# Design review: a minibinder for a putative nickel-responsive regulator

The target was the putative nickel-responsive regulator from Candidatus Woesearchaeota archaeon.

Target sequence: MDKVIRTGISFEPKLLKLFDRFIKEKGYTNRSEAISDIIRDRLTHHHEENIVGTIKVIYDQRVGHYSKNVSNLQHDYHCQIVSSMHTYLDHHMCLELIVVKGSVERIRKLLDKVKKTEGVKEAVLLLENKTKK

Starting minibinder sequence: GRRLRRMKVLIRVHDGDRVREFDATMTYWDDSDDLEEILRLIFRHNPDYRVDIELLEDENGEPYAIVDIRRRR

Structure prediction before any mutation:
Amino acid sequence: MDKVIRTGISFEPKLLKLFDRFIKEKGYTNRSEAISDIIRDRLTHHHEENIVGTIKVIYDQRVGHYSKNVSNLQHDYHCQIVSSMHTYLDHHMCLELIVVKGSVERIRKLLDKVKKTEGVKEAVLLLENKTKK
Amino acid sequence: GRRLRRMKVLIRVHDGDRVREFDATMTYWDDSDDLEEILRLIFRHNPDYRVDIELLEDENGEPYAIVDIRRRR
């Protein structure tokens, strides 16, 4: 069981410095070990219990595609999307808050699709509740 | 099946004598039983803040909400 595939990854320099500090603090011996652990941990949490959270989106309303894409996503994720609210930050930028519930796996898929929508400048998931399994 | 609805929400944030207002639109499912509870989920309970919600109708009979947010003193 010794097959290891080598690949390259690009990092922002500041992020890599922070990561190297984290590696040392956690006692990892190298970057590959730390990255593998983080990836395994994230993949293990795909099946966590139902959670409640909020996706915060900042987008440029002039692009014109966000509202249509979000409408399609609301149909695809109707079980996870509880509600949303949007407001204008200025003439160009809007804030939208999407209240979600469901598995972390489904919610992260929704987040990824929102992030990839043209005009989205920021999209983050804020998890709210984790009470029981 | 289920249909999406929209409601105007006026958010008023009180900071002493100052009031900041935000015009927002809430999108919700037409089978929702309690719009006030949905608004409370959006604004989430924080023991340092009081959220007062009022559901109203405009001159055309369309529903809207006023949300007042105050820091507890």

All structures were modeled, and every effect on binding is an estimate that has not been tested experimentally.

## 1. Thr27 to Pro

Binder Thr27, on the second strand, made backbone hydrogen bonds with target Ser83 and Ser84. Mutating it to Pro was predicted to impair binding severely, so the starting design remained the baseline. No reliable bound structure emerged. Proline lacks an amide hydrogen and restricts the backbone, which probably broke the pairing between the binder and target strands.

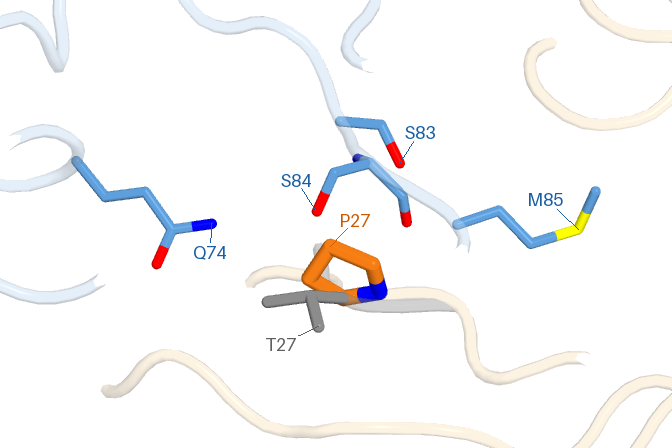
Thr27 to Pro, overlaid on the baseline pose, with the old side chain gray, the new one orange, and target Gln74, Ser83, Ser84 and Met85 blue. Throughout, dashed lines are the polar contacts of just the one model drawn; some don't hold up in repeat predictions, and the text doesn't count them.

## 2. Ile38 to Gln, Arg44 to Lys

Ile38, on the binder's helix, grazed target Ser83, while Arg44 in the following loop formed a salt bridge with target Glu128. The two mutations were predicted to be tolerated, without gain, and were not kept. Gln38 rested against target Val82, and binder Thr27 lost its bond to target Ser83. Lys44 preserved the salt bridge, as its positive charge would suggest.

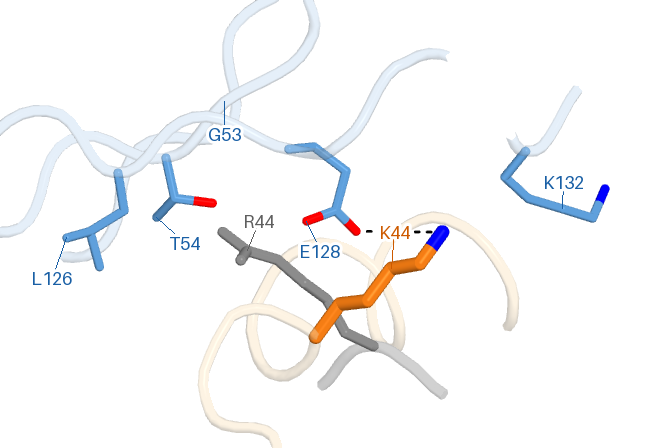
Arg44 to Lys, near target Thr54, Leu126 and Glu128.

## 3. Asp23 to Ser, Ala24 to Glu, Ile42 to Leu, Arg44 to Leu

The backbone of binder Asp23 bonded to target Thr87, Ala24 and Ile42 lay against target Met85, and Arg44 paired with target Glu128. This variant was a far poorer predicted binder and was dropped. It could not be placed on the target with confidence. A charged Glu24 beside the nonpolar Met85 was one plausible cause, though any of the mutations could have contributed.

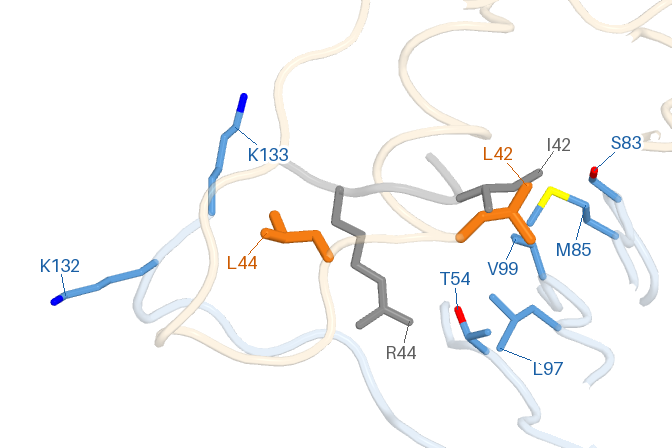
Ile42 to Leu and Arg44 to Leu, with target Met85, Leu97 and Val99.

## 4. Met26 to Pro, Thr27 to Ser, Ile42 to Tyr, Val51 to Ile

Binder Met26 and Ile42 touched target Met85, Thr27 bonded to the target strand, and Val51 had no lasting contact. The combination was computed to be unfavorable, and the baseline stood.

Ser27 retained the backbone bonds, Pro26 still met Met85, and Ile51 stayed off the interface. Tyr42 hydrogen-bonded along target Ser83 to Met85 and reached Leu97 and Val99, but binder Val9 and Phe43 lost Met85. The bulky ring may have displaced its neighbors, or proline may have strained the strand.

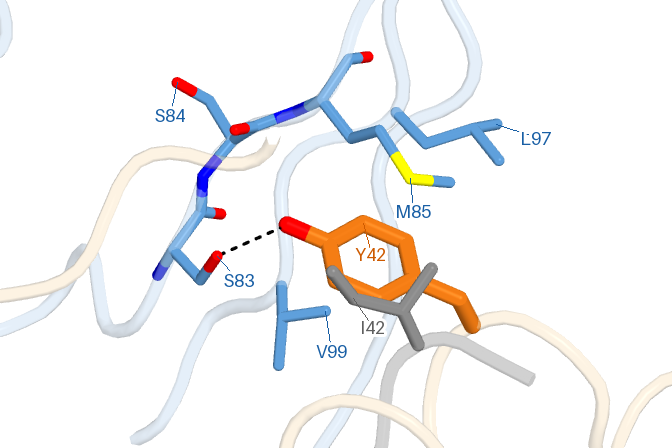
Ile42 to Tyr, among target Ser83, Ser84, Met85, Leu97 and Val99.

## 5. Leu41 to Ile

Leu41, on the binder's helix, had no consistent contact with the target. Its mutation to Ile was predicted to improve binding, and this variant became the baseline. Ile41 packed against target Val99. Moving the side-chain branch closer to the backbone apparently suited this nonpolar face of the target's sheet.

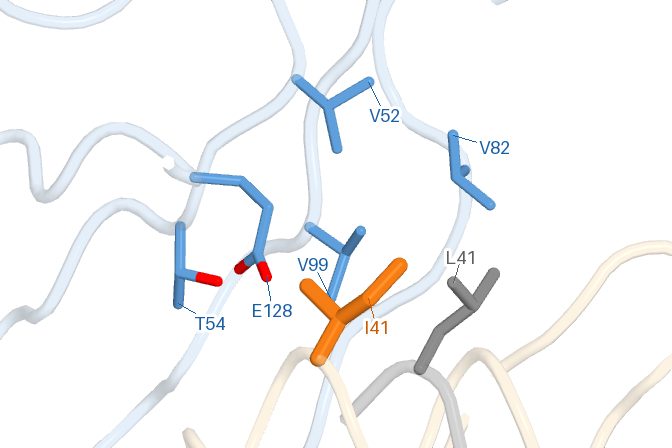
Leu41 to Ile, with target Val52, Thr54, Val99 and Glu128.

## 6. Ser32 to Ile, Ile42 to Met

Binder Ser32 sat in a loop without a stable target partner, while Ile42 now touched target Met85, Leu97 and Val99. Together the mutations gave a better predicted binder, and both were carried forward.

Ile32 covered target Val82, and Met42 added target Ser83 and Ser84 to the existing contacts. Binder Met26, Ile41 and Phe43 gained contacts with target Met85, Thr54 and Leu97, respectively, although binder Trp29 left target His78 and Ile38 left Val82. Flexible methionine may have let the helix settle against the sheet, but its share could not be separated from that of Ile32.

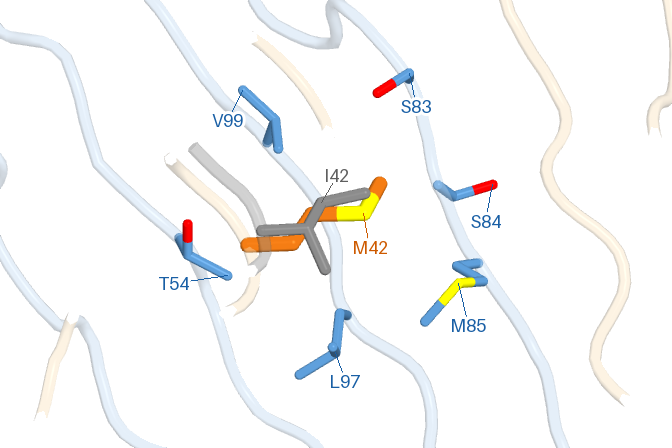
Ile42 to Met, with target Ser83, Ser84, Met85, Leu97 and Val99.

## 7. Met42 to Leu, Arg44 to Lys

Binder Met42 spanned target Ser83, Ser84, Met85, Leu97 and Val99, and Arg44 paired with target Glu128. These mutations were expected to hurt badly and were discarded. Lys44 held the salt bridge, but Leu42 reached neither serine. Binder Ile41 also lost its bond to target Thr54, and Phe43 its contact with target Leu97. Since Lys44 had been tolerated in variant 2, the shorter, branched leucine was the likelier cause.

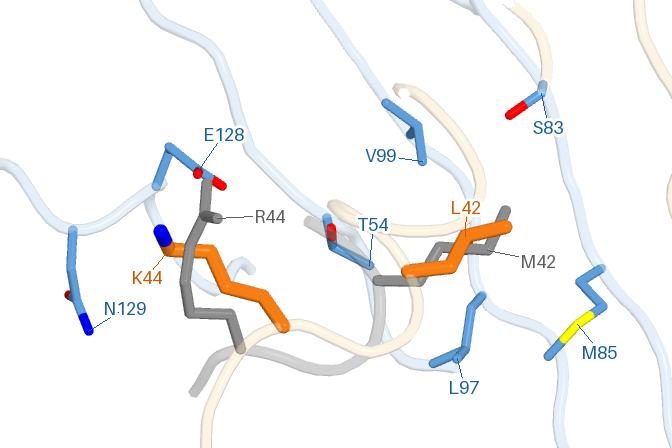
Met42 to Leu and Arg44 to Lys, near target Ser83, Met85, Leu97, Val99 and Glu128.

## 8. Leu56 to Gly

Leu56, on the binder's third strand, did not engage the target. Replacing it with Gly was computed to be neutral, leaving the baseline in place. Gly56 made no contact either, which probably explained why losing the side chain mattered so little.

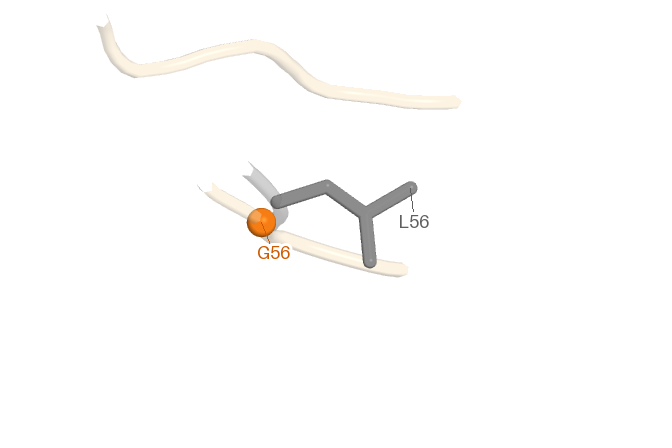
Leu56 to Gly, with no target residue close enough to draw.

## 9. Asp23 to Pro

Binder Asp23 used its backbone to hydrogen-bond with target Thr87. Proline here was predicted to be tolerated, but brought no advantage and was not adopted. The bond survived. Unlike position 27, this site apparently did not need an amide hydrogen.

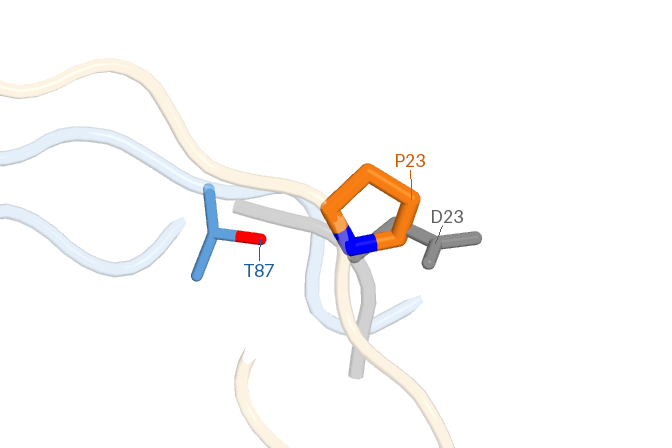
Asp23 to Pro, beside target Thr87.

## 10. Arg40 to Leu, Leu56 to Gly

Neither Arg40 on the binder's helix nor Leu56 had a steady partner on the target. Predicted binding hardly moved when both were mutated, and the baseline was retained. The new residues also stayed clear of the interface. Binder Trp29 lost contact with target Val82, at no evident cost.

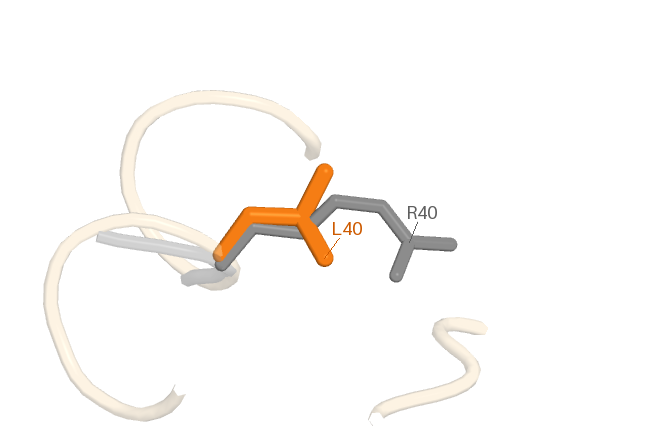
Arg40 to Leu, with no target residue within drawing range.

## 11. Asp23 to Pro, Asp48 to Ala

Binder Asp23 bonded to target Thr87, whereas Asp48 lay in a loop off the interface. The pair was expected neither to help nor to hurt and was set aside. Pro23 kept the bond and Ala48 found no partner, suggesting that neither negative charge was important.

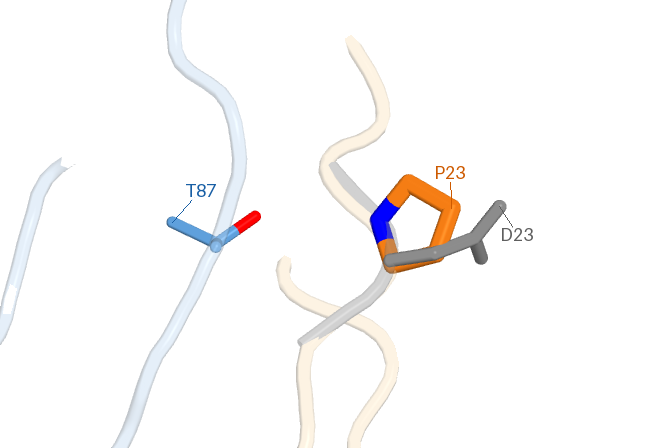
Asp23 to Pro, shown with target Thr87.

## 12. Leu39 to Trp, His45 to Trp

Leu39 on the binder's helix only brushed target Met85, and His45 in the next loop leaned on target Leu126. The double mutation was predicted to be damaging and was rejected. Trp45 still met Leu126, but Trp39 made no lasting contact. Binder Met42 lost target Ser83, and Arg44 lost its salt bridge. One or both large rings may have shifted the helix and loop.

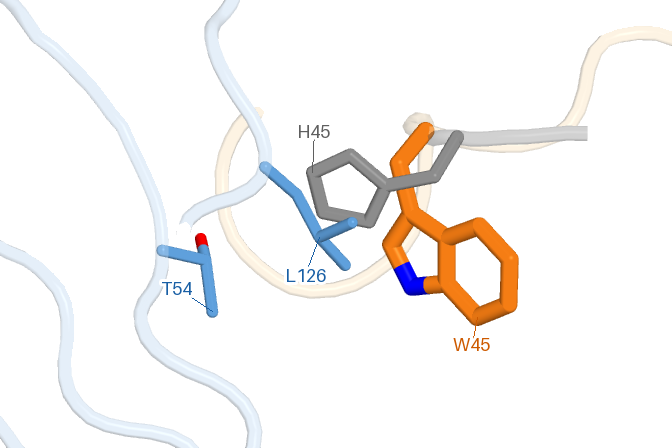
His45 to Trp, near target Thr54 and Leu126.

## 13. Asp23 to Pro, Ile32 to Asp, Ile41 to Leu, Arg44 to Gly

Binder Asp23, Ile32 and Arg44 engaged target Thr87, Val82 and Glu128, respectively. Ile41 touched target Val52, Val99 and Glu128 and bonded to Thr54. The set was computed to be roughly neutral and was not kept.

Pro23 and Leu41 preserved their contacts, Asp32 only skimmed Val82, and Gly44 gave up the salt bridge. Binder Ile38 moved onto Val82, perhaps compensating. Neither Ile32, Ile41 nor the salt bridge seemed essential here, although opposing effects could have canceled.

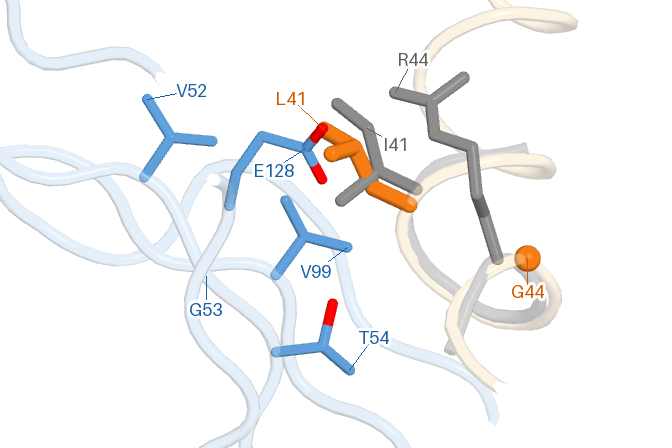
Ile41 to Leu and Arg44 to Gly, with target Val52, Thr54, Val99 and Glu128.

## 14. Glu54 to Thr

Binder Glu54, on the third strand, had no persistent target contact. The Thr variant was an equivalent predicted binder, so the baseline stayed. Threonine generally suits strands, but it gained no partner across the interface.

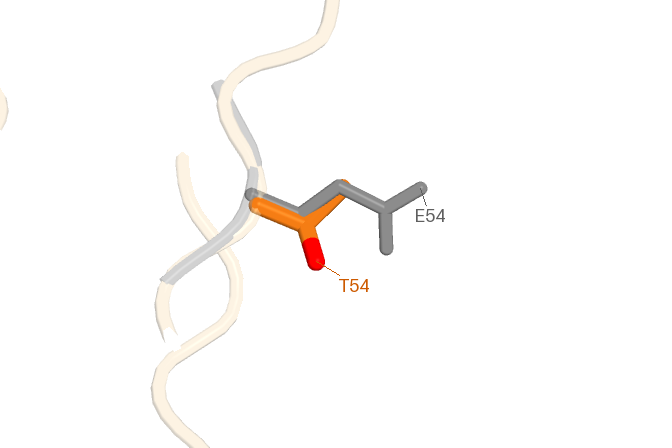
Binder Glu54 to Thr, with no target residue near enough to show.

## 15. Gly1 to Ser, Asp23 to Pro, Met26 to Tyr, Glu54 to Thr

Binder Met26 lay against target Met85 and Asp23 bonded to target Thr87, while Gly1 and Glu54 were outside the interface. The combination was predicted to be advantageous, and all four mutations entered the baseline.

Tyr26 packed along target Ser83, Ser84 and Met85 and hydrogen-bonded to Ser83, while the other mutated sites gained nothing. Binder Ile38 picked up target Val82, as Ile41 lost target Val99 and Met42 lost Ser83. Tyrosine's ring and hydroxyl plausibly suited this partly polar patch. Pro23 and binder Thr54 had each been neutral alone, which pointed to Tyr26, but no variant isolated it.

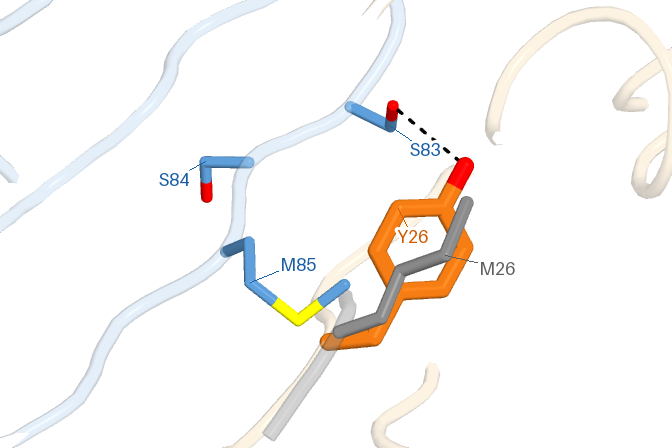
Met26 to Tyr, alongside target Ser83, Ser84 and Met85.

## 16. Tyr28 to Phe

Binder Tyr28, on the second strand, made only glancing contact with target Val82 and Ser83. Its mutation to Phe was predicted to leave binding about the same and was not retained. Phe28 was just as peripheral, so the hydroxyl probably contributed little.

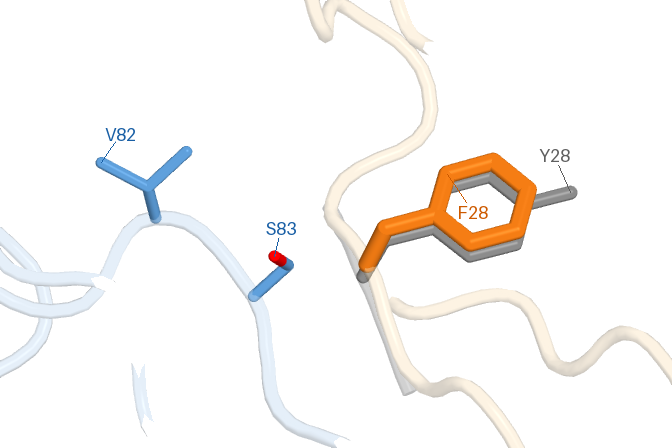
Tyr28 to Phe, near target Val82 and Ser83.

## 17. Pro23 to Glu, Tyr26 to Ile, Met42 to Leu, His45 to Ile

Binder Tyr26 and Met42 together covered target Ser83 to Met85, Leu97 and Val99. Pro23 bonded to target Thr87, and His45 touched target Leu126. Mutating all four was computed to be strongly unfavorable, and the baseline held.

Glu23 kept the backbone bond, but Ile26 and Leu42 both lost the target serines, and Ile45 left Leu126. Binder Val9, Ile41 and Phe43 also shed contacts. The result echoed variant 7 and suggested that shorter, branched side chains could not fill the center of the interface.

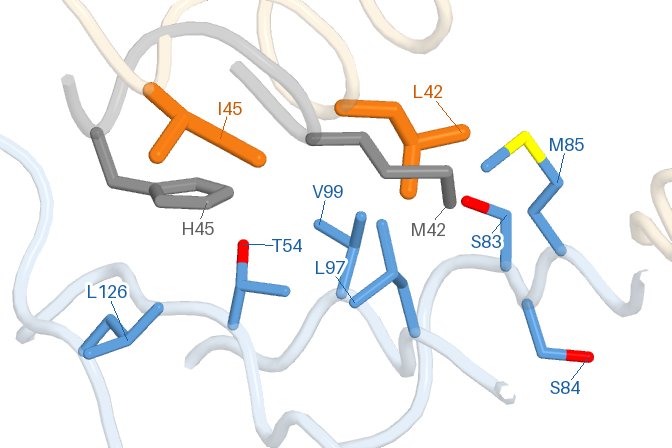
Met42 to Leu and His45 to Ile, with target Ser84, Met85, Leu97, Val99 and Leu126.

## 18. Phe22 to His, Ala24 to Gly, Trp29 to Leu, Leu39 to Ala

Binder Ala24 sat against target Met85 and Thr87, while Trp29 rested on target His78 and bonded to the backbone of target Ile81. Phe22 lightly touched target Thr87 and Tyr88, as Leu39 did Met85. The variant was a much poorer predicted binder and was dropped. With no dependable model of the complex, the cause stayed uncertain. Losing the indole contacts, loosening the strand with glycine or weakening the binder's core could each have mattered.

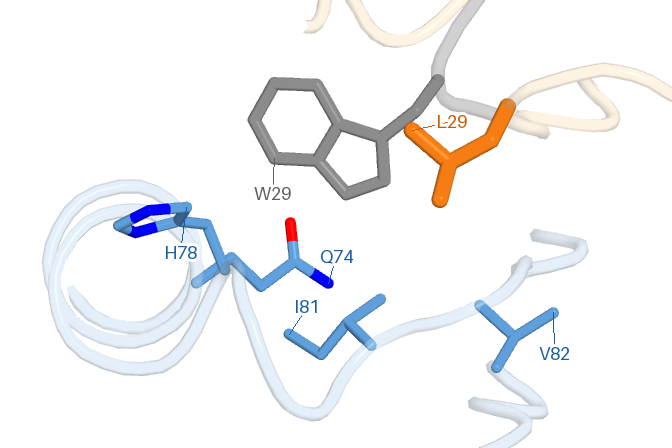
Trp29 to Leu, near target Gln74, His78, Ile81 and Val82.

## The best design and what this target wants

Variant 15 was the best design and a far better predicted binder than the start. It carried Gly1 to Ser, Asp23 to Pro, Met26 to Tyr, Ser32 to Ile, Leu41 to Ile, Ile42 to Met and Glu54 to Thr.

Final sequence: SRRLRRMKVLIRVHDGDRVREFPATYTYWDDIDDLEEILRIMFRHNPDYRVDITLLEDENGEPYAIVDIRRRR

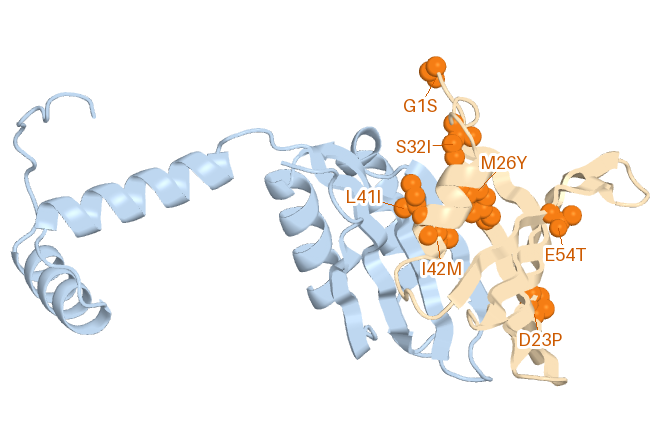
The final complex, with the target pale blue, the binder pale orange and side chains that differ from the start as orange spheres.

The predictions favored a binder strand paired with the target's sheet, through backbone bonds from binder Thr25 and Thr27 to target His86 and Ser84. Target Met85 was the hub, surrounded by binder Val9, Ala24, Tyr26, Met42 and Phe43. The preferred combination placed a hydrogen-bonding aromatic at binder position 26, flexible methionine at 42, and aliphatic residues at 38 and 41 over the target's valines. A small Ala24 and the Trp29 indole appeared worth keeping, though both were changed only in groups. The salt bridge to target Glu128 seemed optional, and binder positions 23, 28, 40, 48, 54 and 56 accepted the mutations tried.

The predictions argued most directly against proline at binder position 27. On evidence from combined mutations, they also disfavored Leu or Tyr at 42, Pro or Ile at 26, Glu or Gly at 24, and paired tryptophans at 39 and 45.